# Exploring substitutions in a nanobody against holo-[acyl-carrier-protein] synthase

The target was holo-[acyl-carrier-protein] synthase from an unclassified Bacillota bacterium: MTPGIGIDLVSITRIERIYRRYPRRFLNKLFSDPEKENFKQRNGSPASLAARFAAKEAVLKALGCGIGPAALHEVEIIAPRGHQPRVRLHGAALEIARRQKITTVALSMTHEPPFACAAAVVSAALPGIVEQPSGKNNF

The starting binder was a 117-residue nanobody: QVQLAESGGGLVQPGGSLRLSCSASGGFYDIDSVGWYRQAPGKQRELVASITLIPIERTNYADSVKGRFTISRDNVEKRVYLEMNNLKPEDTAVYYCNAKIGNTAYWGQGTQVTVSS

The predicted pose of the binder on its target:
């Protein structure tokens, strides 16, 4: 198995300028509907926006797509508070990943003004590993 | 913090069918996978079926239930289902819904399925 890897570095200020000038169009191109709702509810920062842009680009690079075959909103970043970011794939990005038999997408994002950066690894992971029950629901 | 609730268990004759349902507080949007496990008296809890939701939807089944059971997800109703067909007495157990986020697992209270003449 040969995992795919992608990295992307973006200017926070450049992303901020594009977002401020075309907020609706930019968010529609960048985000799925749940991502747009989450960004608005969290009062999201330009750094967070740039990091997610970099993350989506990194994932597409890891899939070998480059610009064109798949849209950024087809790479959905799921980052609930207290958990590592995960990636859900839709549309053309999903179909490309399925043809490559990808089962895992690992993602890391960071920012240090004025830049945001992300790295992604995709792989056809080992055949399904059955996780044992380990705990009880705690309320 | 995720609360799971199972429903749909009951008593059924051999060859019969049941549909189990699992709901999660807040839905399944950020849940990595959902599994159905079962435990018969005096036996270890075993995986029956699972559906991975992130990054790509995939299903997996125990050999003992392949072709008879189907796991599925309904995004509108925010439920995960286990359709159980051609039930056998050895399917008798308490069935538990399990949801995973990263390394954390959440369990429901379980629902009894009894297959008896």
């Amino acid at each position: 198995m040969t995992p795919g890897i992608g990295i992307d570095l973006v200017s926070i200020t450049r992303i901020e300028r594009i977002y401020r000038r075309y907020p609706r169009r930019f968010l529609n191109k960048l985000f799925s509907d749940p991502e747009k709702e989450n960004f608005k509810q969290r009062n999201g920062s330009p750094a967070s926006l740039a990091a997610r842009f970099a993350a989506k680009e990194a994932v597409l690079k890891a899939l070998g797509c480059g610009i064109g075959p798949a849209a950024l909103h087809e790479v959905e970043i799921i980052a609930p508070r207290g958990h590592q970011p995960r990636v859900r794939l839709h549309g053309a990005a999903l179909e490309i990943a399925r043809r490559q038999k990808i089962t895992t997408v690992a993602l890391s994002m960071t920012h240090e003004p004025p830049f945001a950066c992300a790295a992604a690894v995709v792989s056809a992971a080992l055949p399904g590993i059955v996780e044992q029950p380990s705990g009880k629901n705690n309320f | 913090q995720v609360q799971l609730a199972e429903s749909g268990g009951g008593l059924v004759q051999p060859g019969g069918s049941l549909r189990l349902s699992c709901s999660a507080s807040g839905g399944f949007y950020d849940i990595d996978s959902v599994g159905w496990y079962r435990q018969a008296p005096g036996k270890q809890r075993e995986l029956v079926a699972s559906i991975t939701l992130i990054p790509i939807e995939r299903t997996n089944y125990a050999d003992s239930v392949k072709g008879r059971f189907t796991i599925s997800r309904d995004n509108v109703e925010k439920r995960v289902y286990l359709e159980m067909n051609n039930l056998k007495p050895e399917d008798t157990a308490v069935y538990y819904c399990n949801a995973k986020i990263g390394n954390t697992a959440y369990w429901g209270q379980g629902t009894q399925v009894t297959v008896s003449s």

The site centred on target strands carrying E76, I78, R86 to L89 and T103 to V105, bordered by helices and loops. The nanobody's first binding loop, CDR1, met target E76, I78, R86 and R88, while CDR2 reached L89 and its neighbours, and CDR3 touched H83. Numbering is sequential along each chain, not by an antibody scheme.

All structures and outcomes here were computed, and none was measured.

## 1. I31A

For the I31A mutant, binding to the target was predicted to improve. In CDR1, I31 had only grazed target R86, whereas A31 made a backbone hydrogen bond to target R88. The smaller side chain may have let the loop settle against the strand. Binder I56 and R58 lost their packing on target L89 and T103, respectively, but binder R73 no longer sat near the like-charged target R88. I31A was carried forward.

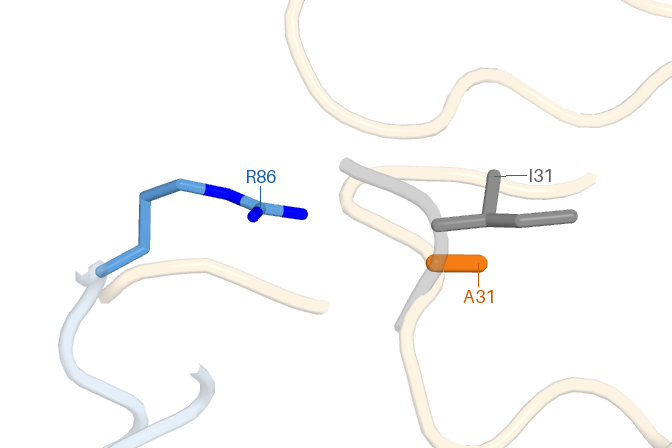
I31A beside target R86, with the old side chain in gray, the new one in orange and the target in blue. Only one of the repeated predictions is pictured each time, with dashes for its possible hydrogen bonds; the discussion ignores those that don't recur across predictions.

## 2. N103S

The predicted interface for N103S was about as good as that of the running best. Neither asparagine nor serine at this CDR3 position kept a steady contact with the target, so there was apparently little to gain or lose. The substitution was not kept.

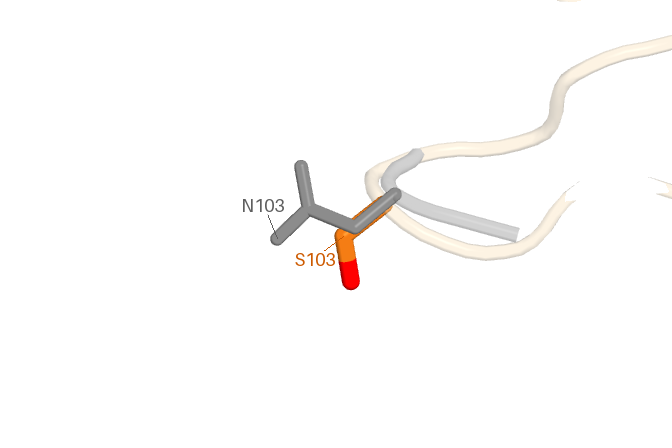
N103S, with no target residue near enough to draw.

## 3. P55S, G102L and N103D

With P55S, G102L and N103D together, modelled binding improved over the running best. In CDR2, S55 retained proline's backbone pairing with target L89, added another with V87 and hydrogen-bonded to the backbone of V105. Serine offers both a backbone NH and a hydroxyl, which proline lacks.

In CDR3, L102 packed against target P80 and H83, where glycine had made little contact. D103 gave a previously idle position a hydrogen bond to target H83 and a salt bridge with R86.

The pose shifted: binder I56 gained packing on target L89 and T103, while binder D30 and I54 lost contacts. No single substitution could be credited, and all three were carried forward.

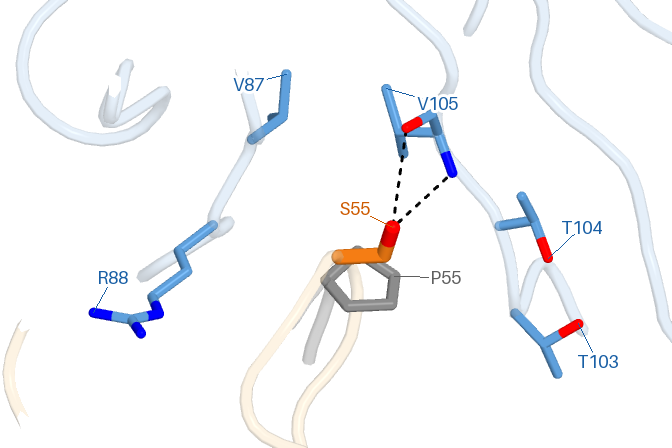
P55S among target V87, R88, T103, T104 and V105.

## 4. D30N, E57Q and L102D

The computed binding of the D30N, E57Q and L102D mutant fell far short of the running best. Binder position 30 stayed marginal, and position 57 kept its backbone hydrogen bond to target R98. D102 still touched target P80 but lost leucine's packing on H83. A charge may have suited that spot poorly, although no mutant isolated it. All three were dropped.

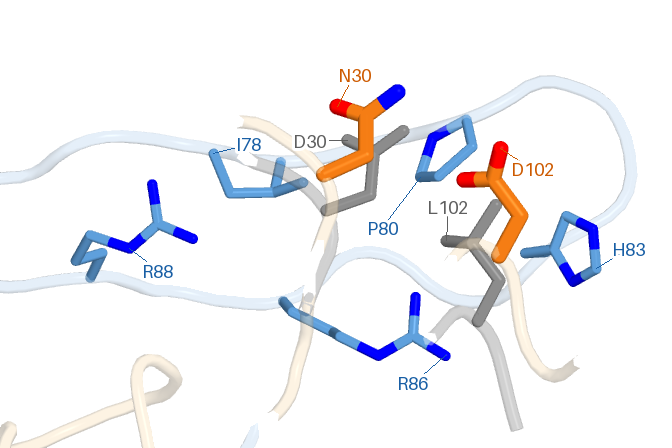
L102D and D30N with target I78, P80, H83, R86 and R88.

## 5. A31P

Against the target, A31P made for a worse predicted binder and was discarded. P31 kept the backbone hydrogen bond to target R88, and binder D30 and D32 even gained salt bridges with that arginine. However, binder Y29 lost its packing on target P34 and I78 and its backbone bond to R88. Proline's restricted geometry may have reshaped CDR1 at the tyrosine's expense.

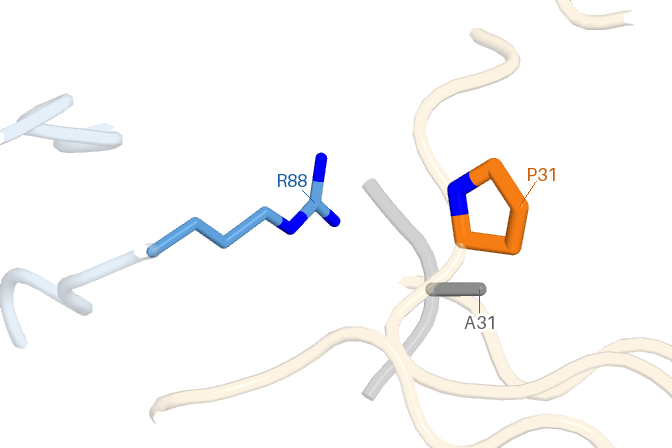
A31P next to target R88.

## 6. S55V

For the S55V mutant, the modelled interface was far worse. S55 had paired with the backbone of target V87 and L89, but with valine the nanobody could not be placed reliably. The missing hydroxyl and the branched side chain were plausible causes. Serine stayed.

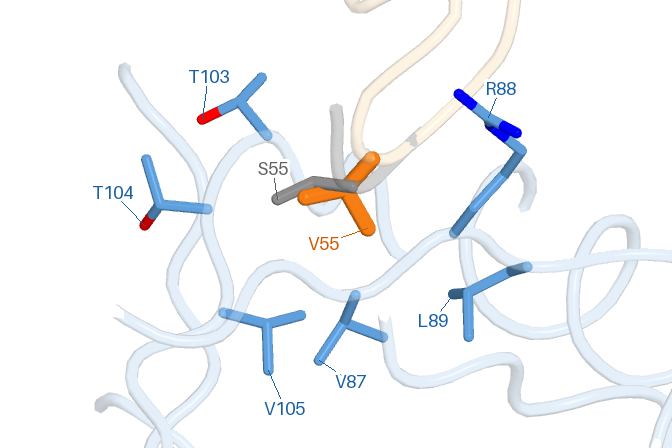
S55V with target V87 to L89 and T103 to V105.

## 7. Y29N

The predicted interface for Y29N was worse than that of the running best. N29 preserved the CDR1 backbone bond to target R88 but lost tyrosine's packing on P34, E76 and I78 and its hydrogen bond to E76. Asparagine was probably too small to span this patch, and it was not kept.

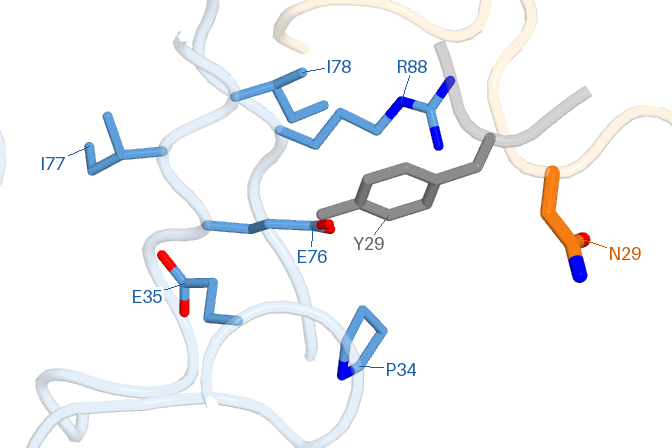
Y29N near target P34, E76, I78 and R88.

## 8. Y29W, K100A and L102E

With Y29W, K100A and L102E, computed binding deteriorated sharply versus the running best, and no dependable pose emerged. Binder Y29 had bonded to target E76 and binder L102 had rested on target P80 and H83, while binder K100 had no steady contact. A larger ring at 29 or a charge at 102 could have been disruptive, but the effects could not be separated. None was retained.

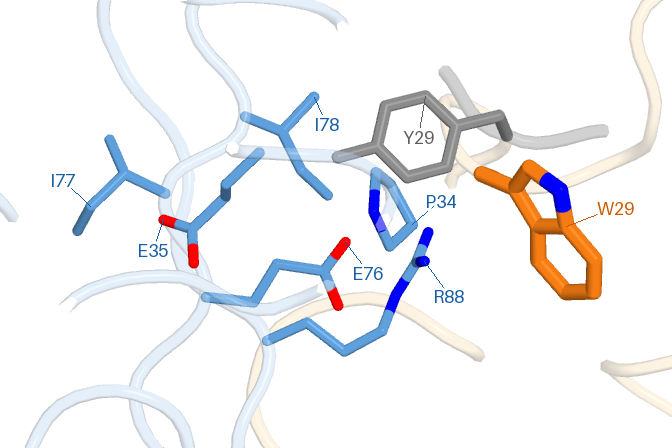
Y29W near target P34, E76, I78 and R88.

## 9. D103V

The D103V mutant was predicted to underperform the running best by a wide margin, and its placement was uncertain. Valine could reproduce neither aspartate's hydrogen bond to target H83 nor its salt bridge with R86. Neutral asparagine and serine had been tolerated in an earlier background, so the shifted pose may have depended more on these polar contacts. Aspartate stayed.

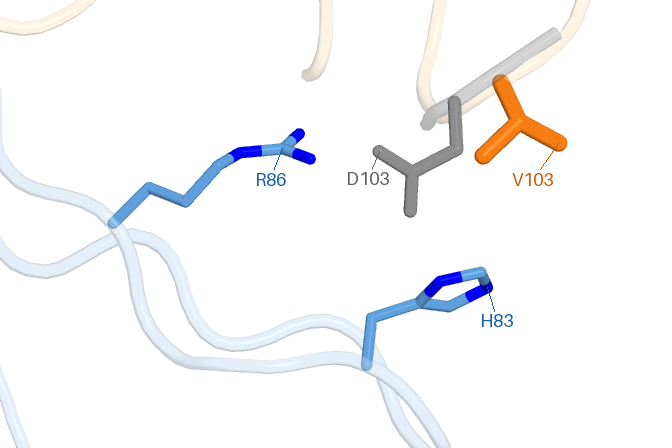
D103V facing target H83 and R86.

## 10. Y29F

Y29F made for a worse binder in the model and was set aside. F29 still packed against target P34 and I78 and kept the backbone bond to R88, but lost both the packing and the hydrogen bond with E76. Since phenylalanine lacks only tyrosine's hydroxyl, that group appeared to matter.

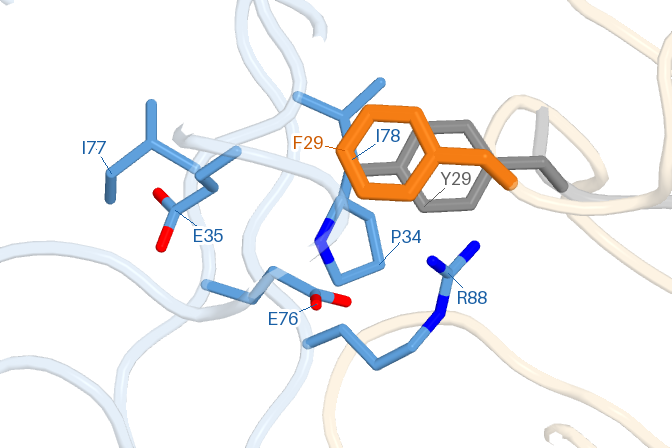
Y29F near target P34, E76, I78 and R88.

## 11. A31D

For the A31D mutant, the interface was computed to be far worse. The nanobody adopted a different pose, in which D31 had lost alanine's backbone bond to target R88 and merely brushed target R14. Nearby target arginines thus did not guarantee a home for an acid. Alanine stayed, perhaps suiting the position by being small, neutral and less constrained than proline.

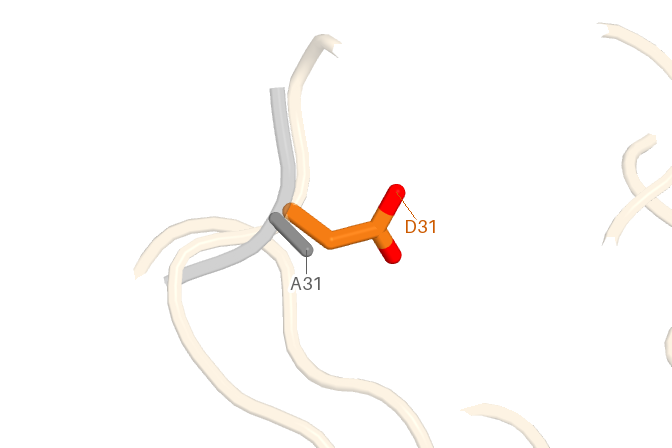
A31D, with the old binder laid onto the new pose and no target residue near enough to draw.

## 12. S55M

The predicted interface for S55M was far poorer than that of the running best, with no trustworthy pose to inspect. Methionine is long and cannot mimic serine's hydroxyl, so it may have fitted badly where S55 had met target T104 and V105. It was dropped.

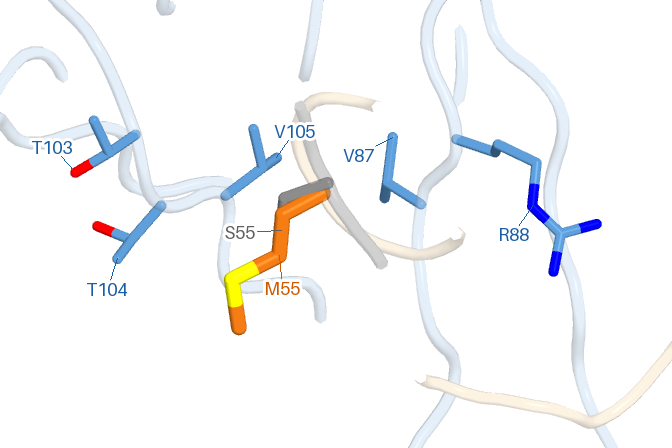
S55M among target V87, R88, T103, T104 and V105.

## 13. S55G

With S55G, modelled binding deteriorated greatly versus the running best. G55 kept the backbone pairing with target V87 and L89 but lost the packing on T104 and V105 and the hydrogen bond to V105. This suggested that backbone pairing was not enough and that serine's side chain contributed too. Serine was retained.

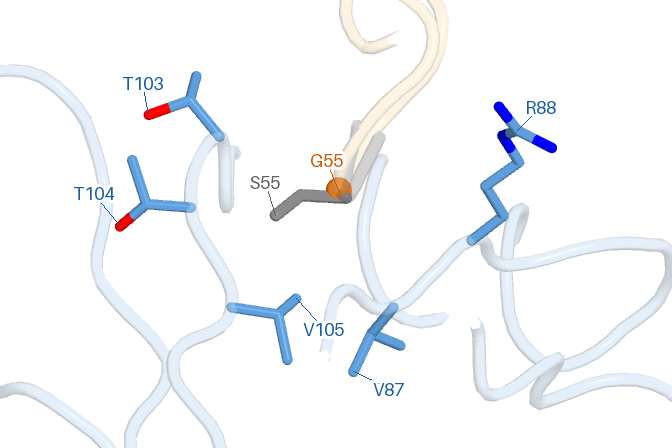
S55G among target V87, R88, T103, T104 and V105.

## 14. D30P

The D30P mutant's predicted binding far outperformed the running best. D30 had only skimmed target I78 and R88, whereas P30 packed against I78. Its nonpolar ring probably suited isoleucine better and may have stiffened CDR1 in a useful shape.

The pose shifted around target R88, which lost backbone bonds from binder Y29 and L53 but gained packing from Y29 and a salt bridge with binder framework residue E77. D30P was carried forward.

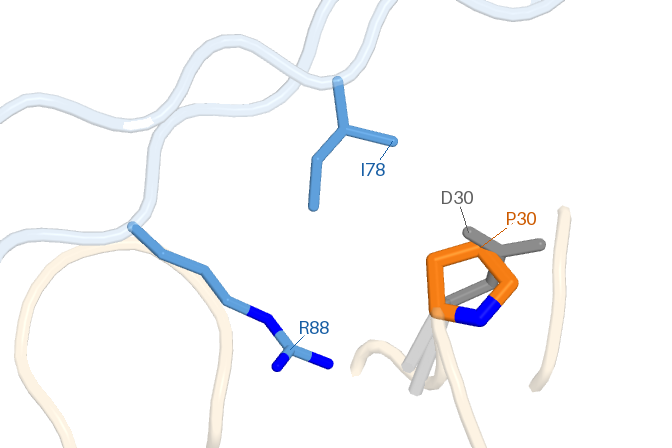
D30P beside target I78 and R88.

## 15. D32A

Against the target, D32A made for a far worse predicted binder, with no reliable pose. In CDR1, D32 had packed against target R86 and formed a salt bridge with it. Removing the carboxylate likely removed an anchor, and the substitution was not kept.

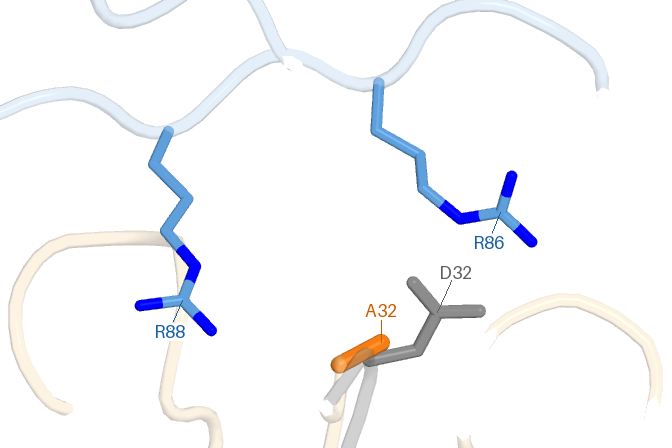
D32A laid onto the earlier design's pose, with target R86 and R88.

## What the target wants from a binder

The best design, predicted to bind far better than the start, combined D30P, I31A, P55S, G102L and N103D: QVQLAESGGGLVQPGGSLRLSCSASGGFYPADSVGWYRQAPGKQRELVASITLISIERTNYADSVKGRFTISRDNVEKRVYLEMNNLKPEDTAVYYCNAKILDTAYWGQGTQVTVSS

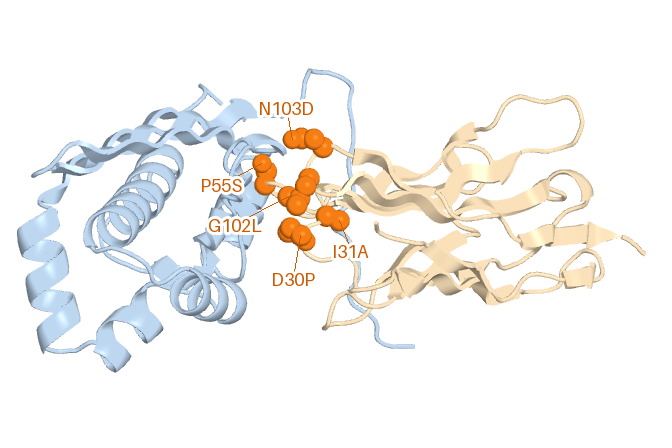
The final complex, with the target in pale blue, the binder in pale orange and the side chains changed from the start as orange spheres.

In CDR1, the predictions favored tyrosine at 29 to cover target P34 and I78 and bond to E76, proline at 30 against target I78, and a small alanine at 31. Acidic side chains at binder 32 and 103 both engaged target R86.

In CDR2, they favored serine at 55, compact and able to hydrogen-bond to the target's strands. Hydrophobic binder I56 lay against target L89, L94 and A97, although it was never varied. In CDR3, leucine at 102 rested on target P80 but was never tested alone.

The predictions disfavored removing either acid, replacing S55 with glycine or a larger hydrophobic residue, losing the Y29 hydroxyl, and placing proline or aspartate at binder position 31.